# Shaping a minibinder against the copper chaperone PCu(A)C

The binder covers a mixed surface on PCu(A)C, a copper chaperone from Nitrosomonadales. One part is a set of strands bearing both nonpolar and charged side chains. Exposed loops adjoin these strands, and a helical stretch near the C terminus completes the site.

Target sequence: MRNSVLCLLMLSFAGLAWAGPNDVIVDRVWVGESVPGQNSATLELNITTVKAAKLLAVSSEAADKVEIHSVSRHGGKMKTHVVDSLRLPAHRTTAFGSHRLFLIMQGLKKELNVGERIPLNIVVEYANKRRQTIAVEATVKKMALSYKHLGKDEVHDHR

Starting binder, 65 residues: EEEVRIRANGYELIISKKYFKALAKRYPELLREFIKGFLRAASGDEFNYSQFLKFGIKIREVKPE

Predicted starting complex, target first:
């Protein structure tokens, strides 16, 4: 009895099954709201890949460009660098927006209002040079505050 | 565009005047914490720019040479 209903549901998904298995999962995609005069914002997301890949680009119509920033410790200082691409190890989640990796939307073309969805395109490249474009949406959220941690090295923060 | 610049211990925090005013109106406690956090970080041995990047705030090193 239930098999007939399941077969209809499976048939309904048959056209979607030819999209193939997703080797790249992008989740927790959000950006903080902007206020007037704000020219850039941090885009947060997680990328998990089945195969080793490179993140080549992130883009959005809401900004002039999206830069990949890597933070490193150099002589007791934390410094940021814009990189052209970023390695995505197989079977690992790469998180942007917390510690060492940031996606910065530069040249905001409009205010980002809470509850809005911002389309993004993400381009990855595999070892065989094949490229895949993943379309996702970022949810605009209220600015999240961690007052105690601004400008402090996390290793020394016990408050 | 006009900018607010706050300098401490070889670092400079740079924010547009429009952004500064909008933060002061909508998120005054956040603005206060940005300034306090900047002054605290600039006084320490370890300066972490990443927290300011989350809010689109520029920090640069200022060297006399």
């Amino acid at each position: 009895m239930r098999n007939s209903v399941l077969c209809l549901l499976m048939l309904s998904f048959a056209g979607l099954a030819w999209a193939g298995p997703n080797d790249v999962i992008v989740d927790r995609v959000w950006v903080g709201e902007s206020v007037p005069g704000q020219n850039s914002a941090t885009l947060e997301l997680n990328i998990t890949t089945v195969k080793a890949a490179k993140l080549l680009a992130v883009s959005s119509e809401a900004a002039d460009k999206v830069e990949i920033h890597s933070v490193s410790r150099h002589g007791g200082k934390m410094k940021t660098h814009v990189v052209d691409s970023l390695r995505l190890p197989a079977h690992r989640t790469t998180a942007f927006g917390s510690h060492r990796l940031f996606l910065i939307m530069q040249g905001l073309k409009k205010e980002l209002n809470v509850g809005e969805r911002i389309p993004l395109n993400i381009v990855v490249e595999y070892a065989n040079k094949r490229r895949q474009t993943i379309a996702v949406e970022a949810t605009v959220k209220k600015m999240a505050l961690s007052y105690k941690h601004l400008g402090k090295d996390e290793v020394h923060d016990h408050r | 565009e006009e900018e607010v610049r706050i300098r401490a211990n070889g670092y400079e925090l740079i924010i547009s005047k429009k952004y500064f005013k909008a933060l002061a109106k909508r998120y005054p406690e956040l603005l206060r914490e940005f300034i306090k956090g900047f002054l605290r970080a600039a006084s320490g041995d370890e300066f972490n720019y990443s927290q300011f990047l989350k809010f689109g705030i520029k920090i640069r090193e200022v060297k006399p040479e």

Every structure here is a prediction, and each verdict on binding comes from scoring the modelled interface, not from measurement. All mutations are in the binder. Each mutant is built on the running best, initially the starting design, and replaces it only if superior.

## Mutant 1

Tyr11 to Phe is paired with Lys18 to Phe. The tyrosine grazes the target's Lys77, while the lysine lies against its Pro36 and Gly37.

The mutant is inferior by the score. No reliable binding pose emerges, so neither the missing hydroxyl nor the new ring can be singled out.

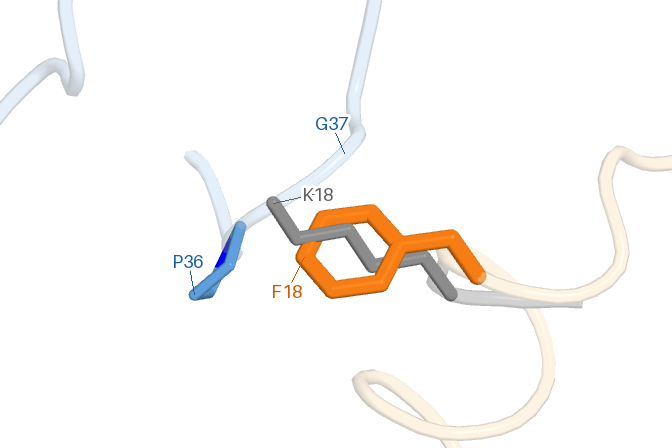
Lys18 to Phe beside target Pro36 and Gly37, with the old side chain gray, the new one orange and target residues blue. Here and below, any dashes link polar atoms that lie close in one sampled model; the text follows the consensus of the predictions, so the two can differ.

## Mutant 2

Tyr19, in the first helix, changes to Glu. Its ring rests on Val35, Gly37 and Gln38 in a target loop.

This mutation is computed to be unfavorable. Glutamate still reaches Gly37 and Gln38 but loses Val35, and binder Leu30 leaves target Tyr147. A short, charged side chain is probably a poor cover for the nonpolar valine.

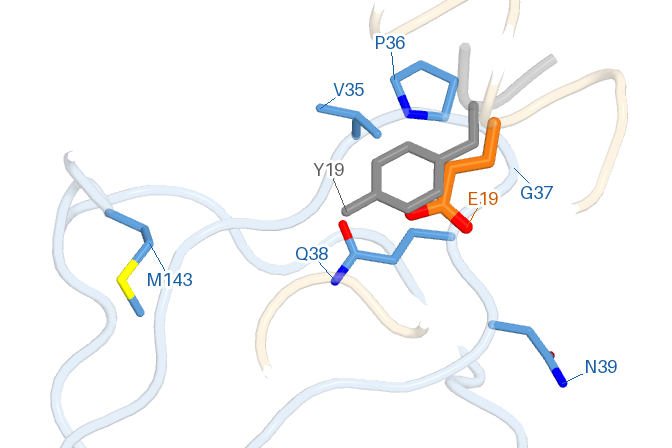
Tyr19 to Glu near target Val35, Pro36, Gly37 and Gln38.

## Mutant 3

The mutations are Tyr27 to Phe, Asn48 to Ser and Ser50 to Phe. On the target, Tyr27 hydrogen-bonds to Glu33 and touches Val35 and Met143, Asn48 meets Met78, and Ser50 meets Phe102.

Superior by the score, this mutant becomes the running best. Phe50, in the third helix, spreads across the target's Val71, Met78, Arg100 and Phe102. Phe27 moves to its Ala144 and Leu145, and Ser48 only brushes its Leu150. Covering the largely nonpolar strand face is a plausible source of the gain, though no mutation is tested alone.

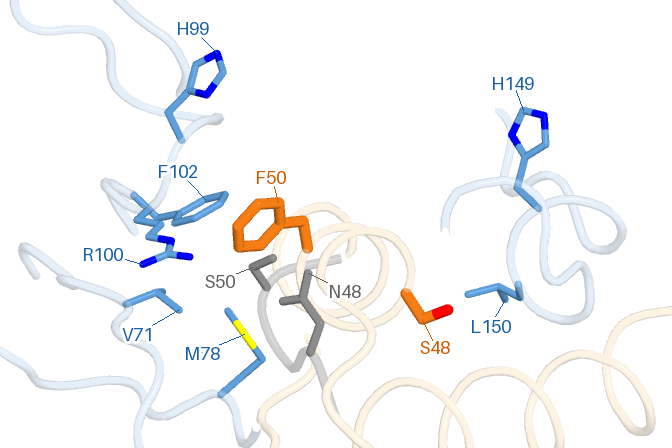
Ser50 to Phe and Asn48 to Ser, with target Val71, Met78, Arg100, Phe102 and Leu150.

## Mutant 4

Asn9 to Ala, Lys18 to Glu and Gly44 to Asp come together. Asn9 and Gly44 form backbone hydrogen bonds with target Lys77 and Arg73, respectively, and Lys18 lies on target Pro36 and Gly37.

The combination is computed to be unfavorable. Glu18 adds a hydrogen bond to Gly37 and Asp44 pairs with target Lys152, but both original backbone bonds disappear. The new polar contacts apparently fail to repay the losses.

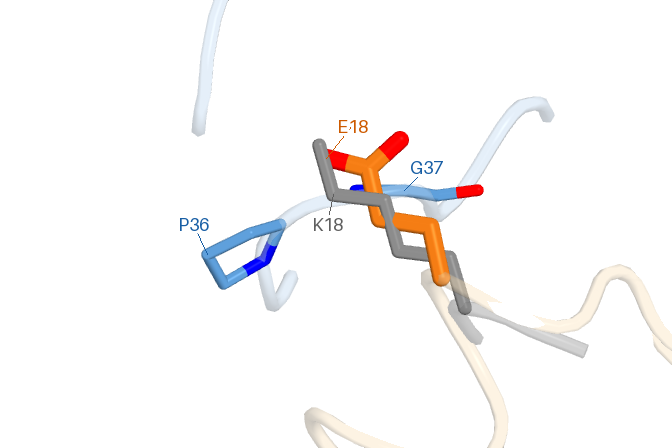
Lys18 to Glu alongside target Pro36 and Gly37.

## Mutant 5

Leu30 to Ile alters a second-helix residue that just reaches target Leu150.

The score is essentially unchanged, and the running best stands. Isoleucine skims target Tyr147 instead. With so little contact, the branching of the side chain seems to matter little.

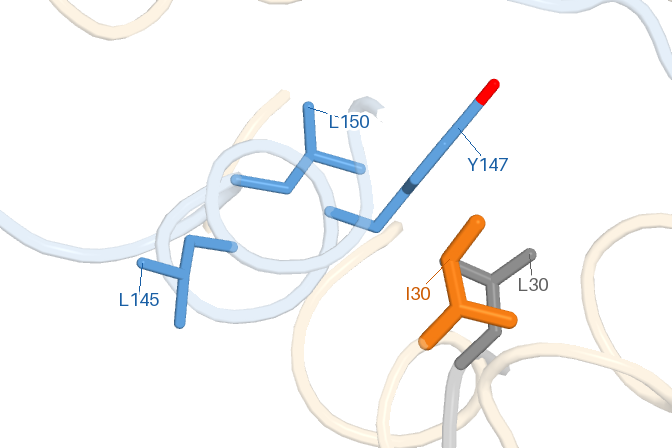
Leu30 to Ile near target Leu145, Tyr147 and Leu150.

## Mutant 6

The third helix receives Glu46 to Met, Phe47 to Leu and Phe50 to Tyr. Glu46 forms salt bridges with the target's Arg73 and Arg100, Phe47 touches its His149 and Val155, and Phe50 covers the strand face.

By the score, the result is inferior. Met46 lies against the target but cannot pair with the arginines, and Leu47 moves to target Leu150. Tyr50 keeps Phe102 and gains Ser98 while losing Val71, Met78 and Arg100. Lost charge pairing and poorer coverage may both contribute.

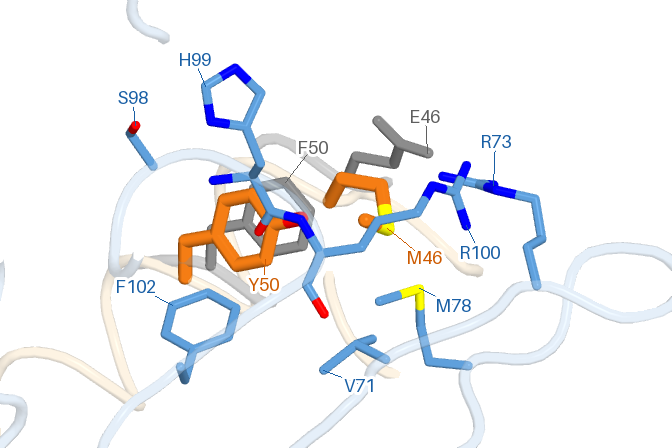
Phe50 to Tyr and Glu46 to Met, with target Val71, Arg73, Met78, Arg100 and Phe102.

## Mutant 7

Leu30 to Ile returns with Asp45 to Gln and Leu53 to Ile. Leu30 grazes target Leu150, and Asp45 has no lasting partner. Leu53 rests on target Phe102, its backbone hydrogen-bonded to target Thr42.

The mutant scores about level and is not kept. In a shifted pose, Ile30 reaches target Met143 and Leu145, Gln45 remains free, and Ile53 holds Phe102 without the Thr42 bond. Gains and losses may cancel.

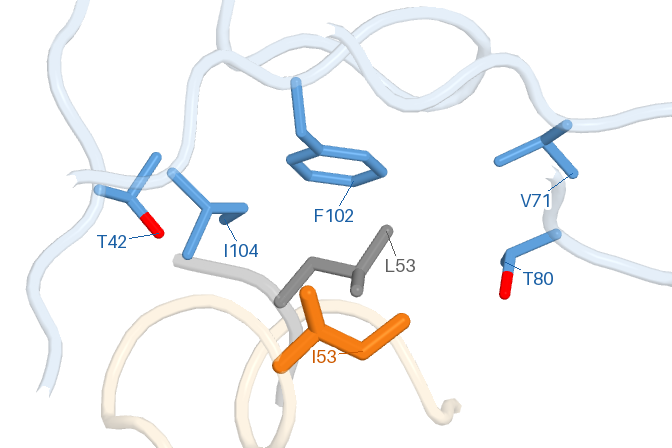
Leu53 to Ile among target Thr42, Val71, Thr80, Phe102 and Ile104.

## Mutant 8

Asp45 to Gln now accompanies Gly56 to Ala. Asp45 makes no stable contact, whereas the backbone of Gly56, in a loop, hydrogen-bonds to target Ser40.

The pair is computed to be strongly unfavorable, with no dependable pose. Because Gln45 was tolerated in mutant 7, suspicion falls on Ala56. Its methyl group may crowd the target or disfavor a backbone conformation that glycine allows.

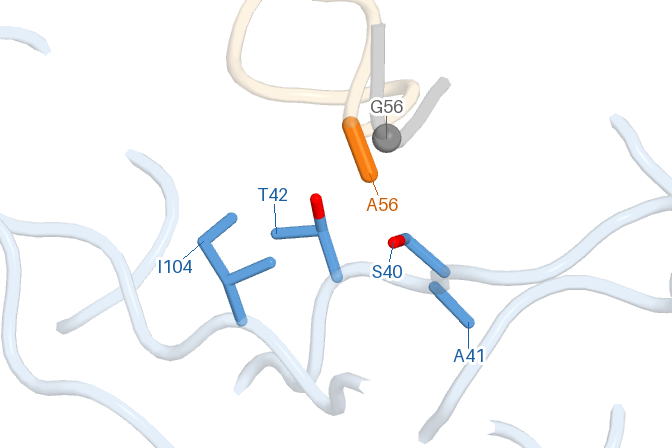
Gly56 to Ala next to target Ser40, Ala41 and Thr42.

## Mutant 9

This mutant combines Arg26 to His, Lys36 to Thr and Tyr49 to Ser. Arg26 forms a salt bridge with target Glu33, and Lys36 touches target Gly151. Tyr49 covers target Val71 and Met78 and hydrogen-bonds to Thr80.

It is far inferior by the score, and the complex cannot be modelled with confidence. Serine lacks the tyrosine's reach and broad ring, and histidine is a shorter, mostly neutral substitute for arginine. Either loss could matter.

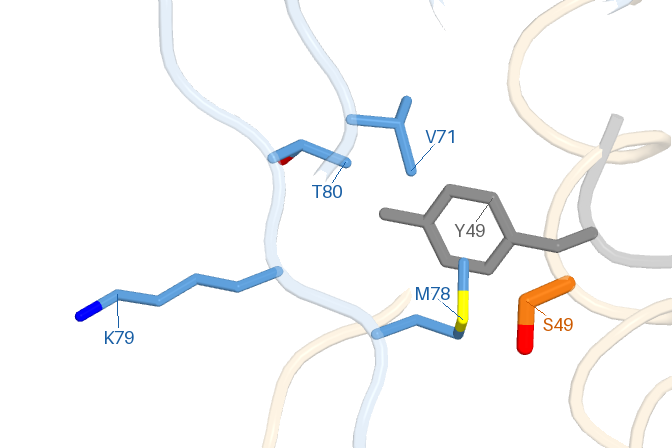
Tyr49 to Ser by target Val71, Met78, Lys79 and Thr80.

## Mutant 10

Arg26 to Ser is joined by Lys54 to Asn. The arginine pairs with target Glu33, and the lysine lightly touches target Thr42, Glu44, Gly97 and Met143.

The computed effect is strongly unfavorable, and again no pose is trustworthy. Both mutations remove a long, positive side chain near a target glutamate, suggesting that charge, reach or both are useful here.

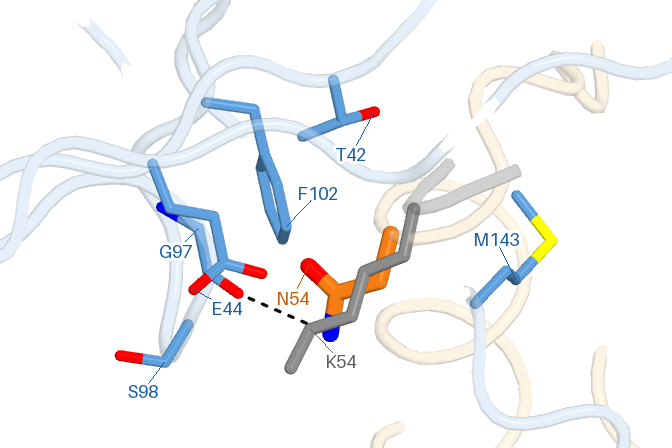
Lys54 to Asn near target Thr42, Glu44, Gly97 and Phe102.

## Mutant 11

Asp45, a loop residue without a regular target partner, changes to Tyr.

The score marks this mutant as inferior. The ring only skims target Gly151, and the pose shifts. Binder Phe27 gains packing, but the neighboring Gly44 and Glu46 lose their contacts with target Arg73 and Met78, respectively. The added bulk seems to disturb more than it supplies.

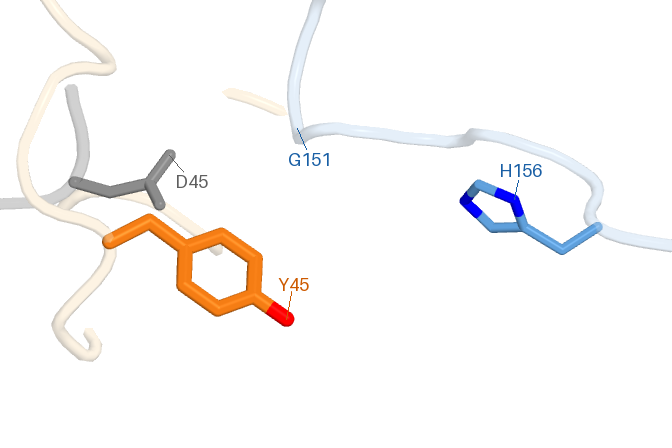
Asp45 to Tyr near target Gly151 and His156.

## Mutant 12

Ala22 to Ser is combined with Leu53 to Ile. Ala22 sits on target Val35 and Pro36, while Leu53 contacts target Phe102 and bonds through its backbone to Thr42.

The pair is computed to be favorable and enters the running best. Ser22 keeps its packing and adds a hydrogen bond to the Pro36 backbone, and Ile53 preserves both leucine contacts. Binder Phe27 and Leu30 also settle on target Met143. A small hydroxyl group suits an exposed loop carbonyl, which may explain the gain, although Ser22 is never tested alone.

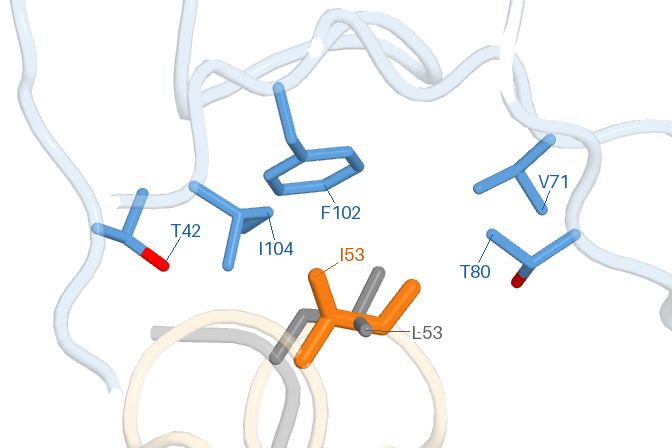
Leu53 to Ile with target Thr42, Thr80, Phe102 and Ile104.

## Mutant 13

The binder's Glu33 changes to Gln, and Phe50 to Met. The glutamate touches target Leu145, and the phenylalanine spans target Val71, Met78, Arg100 and Phe102.

The score hardly moves, so the running best remains. Gln33 meets target Leu150, and Met50 retains all the ring's partners except Met78. Position 50 appears to accept a large nonpolar side chain that is not aromatic.

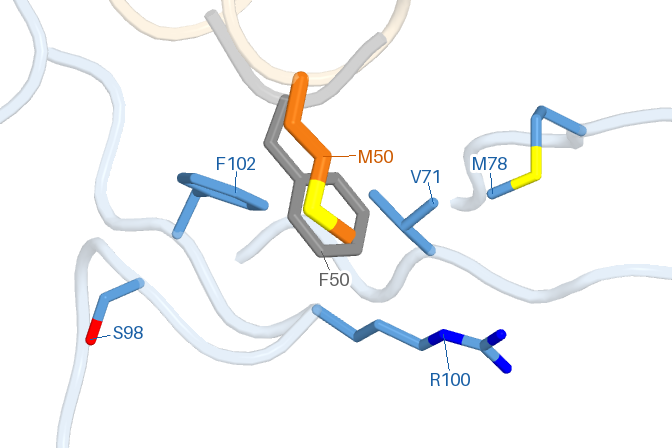
Phe50 to Met against target Val71, Met78, Arg100 and Phe102.

## Mutant 14

Here the mutations are Phe34 to Met, Glu46 to Val and Tyr49 to Gln. Phe34 brushes target Leu145, Glu46 pairs with target Arg73 and Arg100, and Tyr49 engages target Val71, Met78 and Thr80.

This mutant is far inferior by the score. The pose shifts, with Met34 making no stable contact, Val46 touching only Met78 and Gln49 scarcely reaching it. Losing the salt bridges and the ring together probably undermines the third helix's hold.

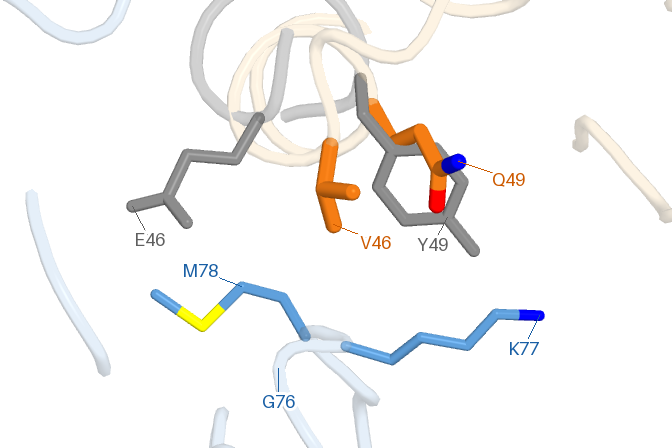
Glu46 to Val and Tyr49 to Gln near target Gly76, Lys77 and Met78, with the old binder superimposed on the mutant's pose.

## Mutant 15

Arg40 to Glu, Tyr49 to Glu and Phe55 to Asn are made together. Arg40 now has no stable partner, Tyr49 lies on the target's strands, and Phe55 rests on its Met143.

The set is computed to be highly unfavorable and yields no credible pose. Polar groups replace two rings that covered nonpolar surface, a likely cost. Every replacement of Tyr49 has fared badly, though always alongside other mutations.

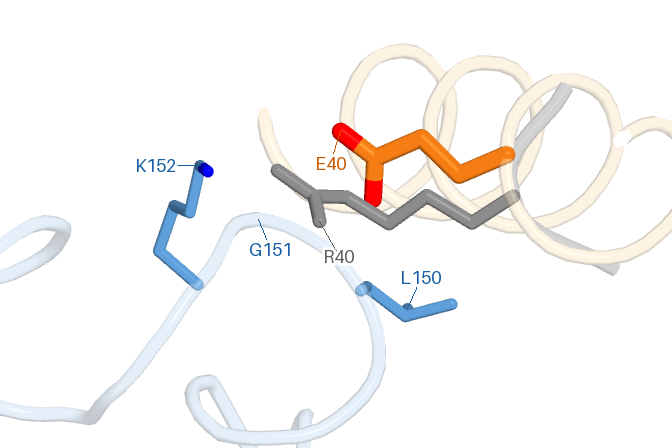
Arg40 to Glu near target Leu150, Gly151 and Lys152, with the mutant superimposed on the earlier design's pose.

## Mutant 16

Tyr19 to Leu and Phe27 to Leu accompany Arg40 to Met. Tyr19 covers target Val35, Gly37 and Gln38, Phe27 touches target Val35 and Met143, and Arg40 is unpartnered.

By the score, the mutant is greatly inferior. Leu19 keeps only Gly37, while Leu27 and Met40 make no lasting contact. Together with mutant 2, this suggests that covering Val35 takes size and shape as well as nonpolar character.

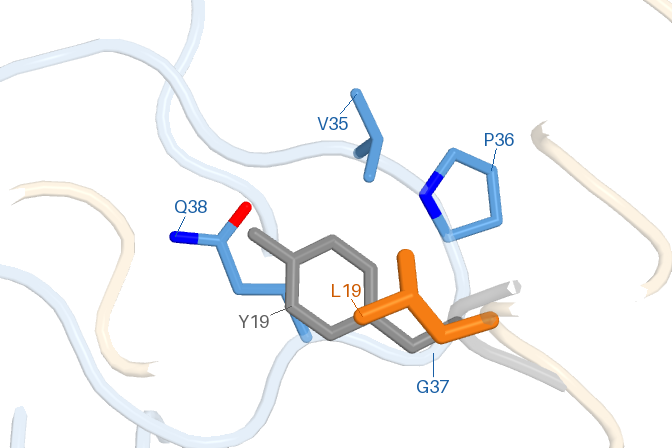
Tyr19 to Leu beside target Val35, Pro36, Gly37 and Gln38.

## Mutant 17

Ser16 changes to Arg, and Lys54 to Ser. Ser16 hydrogen-bonds to the backbone of target Gly37. Lys54 now forms a salt bridge with target Glu44, bonds to Thr42 and Gly97, and lies against Phe102.

The computed outcome is strongly unfavorable. Arg16 preserves the Gly37 bond, but Ser54 retains only the backbone bond to Thr42. The lysine is the likelier loss, since its hydrocarbon stem and charged tip serve different partners.

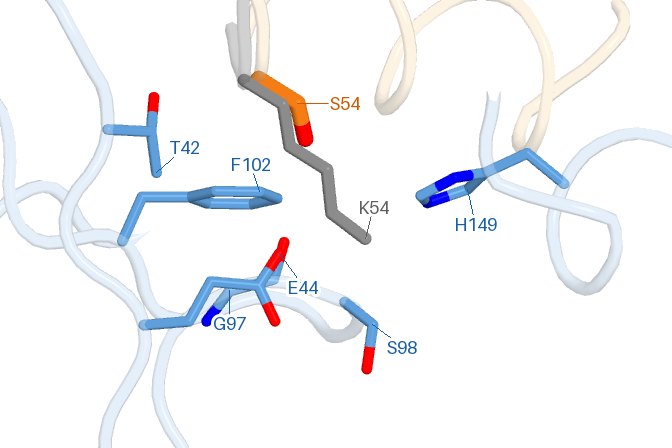
Lys54 to Ser among target Thr42, Glu44, Gly97 and Phe102.

## Mutant 18

The mutations are Arg26 to Met, Arg40 to Glu and Gln51 to Tyr. Arg26 pairs with target Glu33 and touches Val35, Arg40 has no regular contact, and Gln51 grazes target Ser146 and His149.

The mutant proves far inferior by the score. Tyr51 gains packing on target Tyr147 and Leu150, and Glu40 stays free. Met26 keeps Val35 but loses the salt bridge. That loss would fit the earlier Arg26 replacements, although the other mutations may share responsibility.

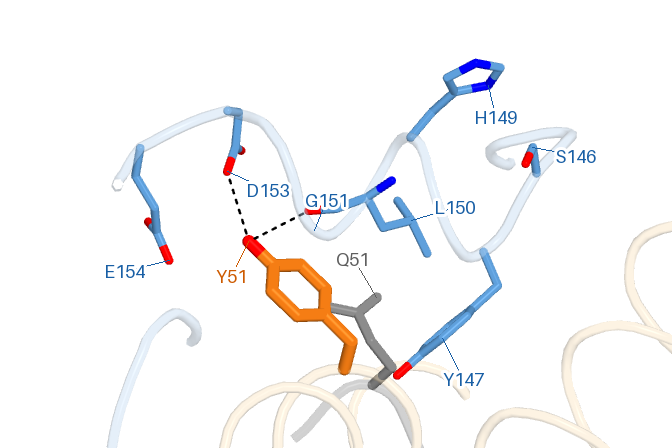
Gln51 to Tyr near target Ser146, Tyr147, His149 and Leu150.

## Mutant 19

Arg40 to Gln changes a second-helix residue that has no stable contact with the target.

The mutation is computed to be favorable, and it is kept. Gln40 is equally unpartnered, and binder Tyr11 and Glu61 lose some contacts around target Lys77 and Met78. The contacts do not explain the improvement.

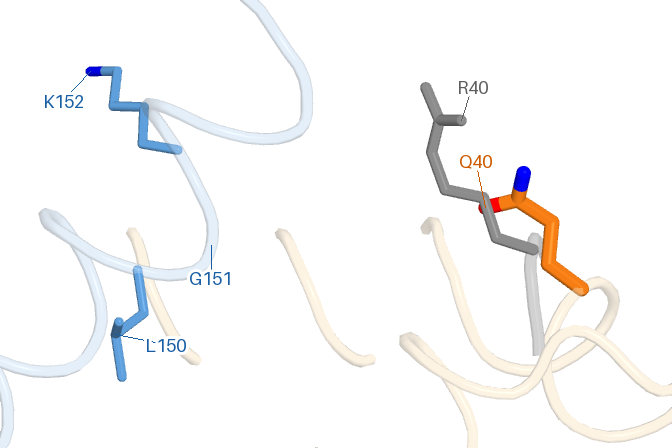
Arg40 to Gln near target Leu150, Gly151 and Lys152.

## The final design

Mutant 19 is the overall best, far superior to the start by the score and with a confidently predicted interface. It carries Ala22 to Ser, Tyr27 to Phe, Arg40 to Gln, Asn48 to Ser, Ser50 to Phe and Leu53 to Ile.

Final sequence: EEEVRIRANGYELIISKKYFKSLAKRFPELLREFIKGFLQAASGDEFSYFQFIKFGIKIREVKPE

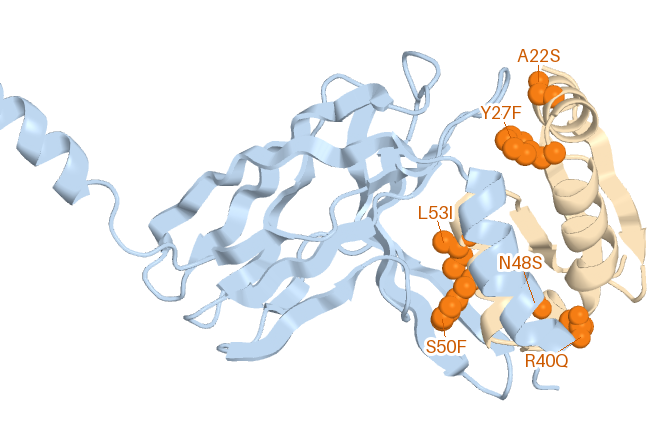
The final complex, with the target pale blue, the binder pale orange and side chains that differ from the start as orange spheres.

## What the predictions favor

On the target's strand face, around Val71, Met78 and Phe102, the predictions favor large side chains from the binder's third helix. These are Tyr49, which also bonds to target Thr80, and Phe or Met at position 50, with Ile or Leu at 53. At the target's Val35 loop, they favor rings at binder positions 19 and 27 and a small hydrogen-bond donor at 22. Binder Phe55 covers target Met143.

Complementary charges border this packing: binder Arg26 meets target Glu33, binder Lys54 meets target Glu44, and binder Glu46 meets target Arg73 and Arg100. Position 40 favors Gln over Arg, for no evident reason.

The changes to avoid are shrinking the rings at 19, 27 and 49, removing those paired charges, enlarging Gly56 and placing a bulky ring at 45. The evidence is most direct at positions 19, 40 and 45, where mutations were tested singly, and the rest is inferred from combinations.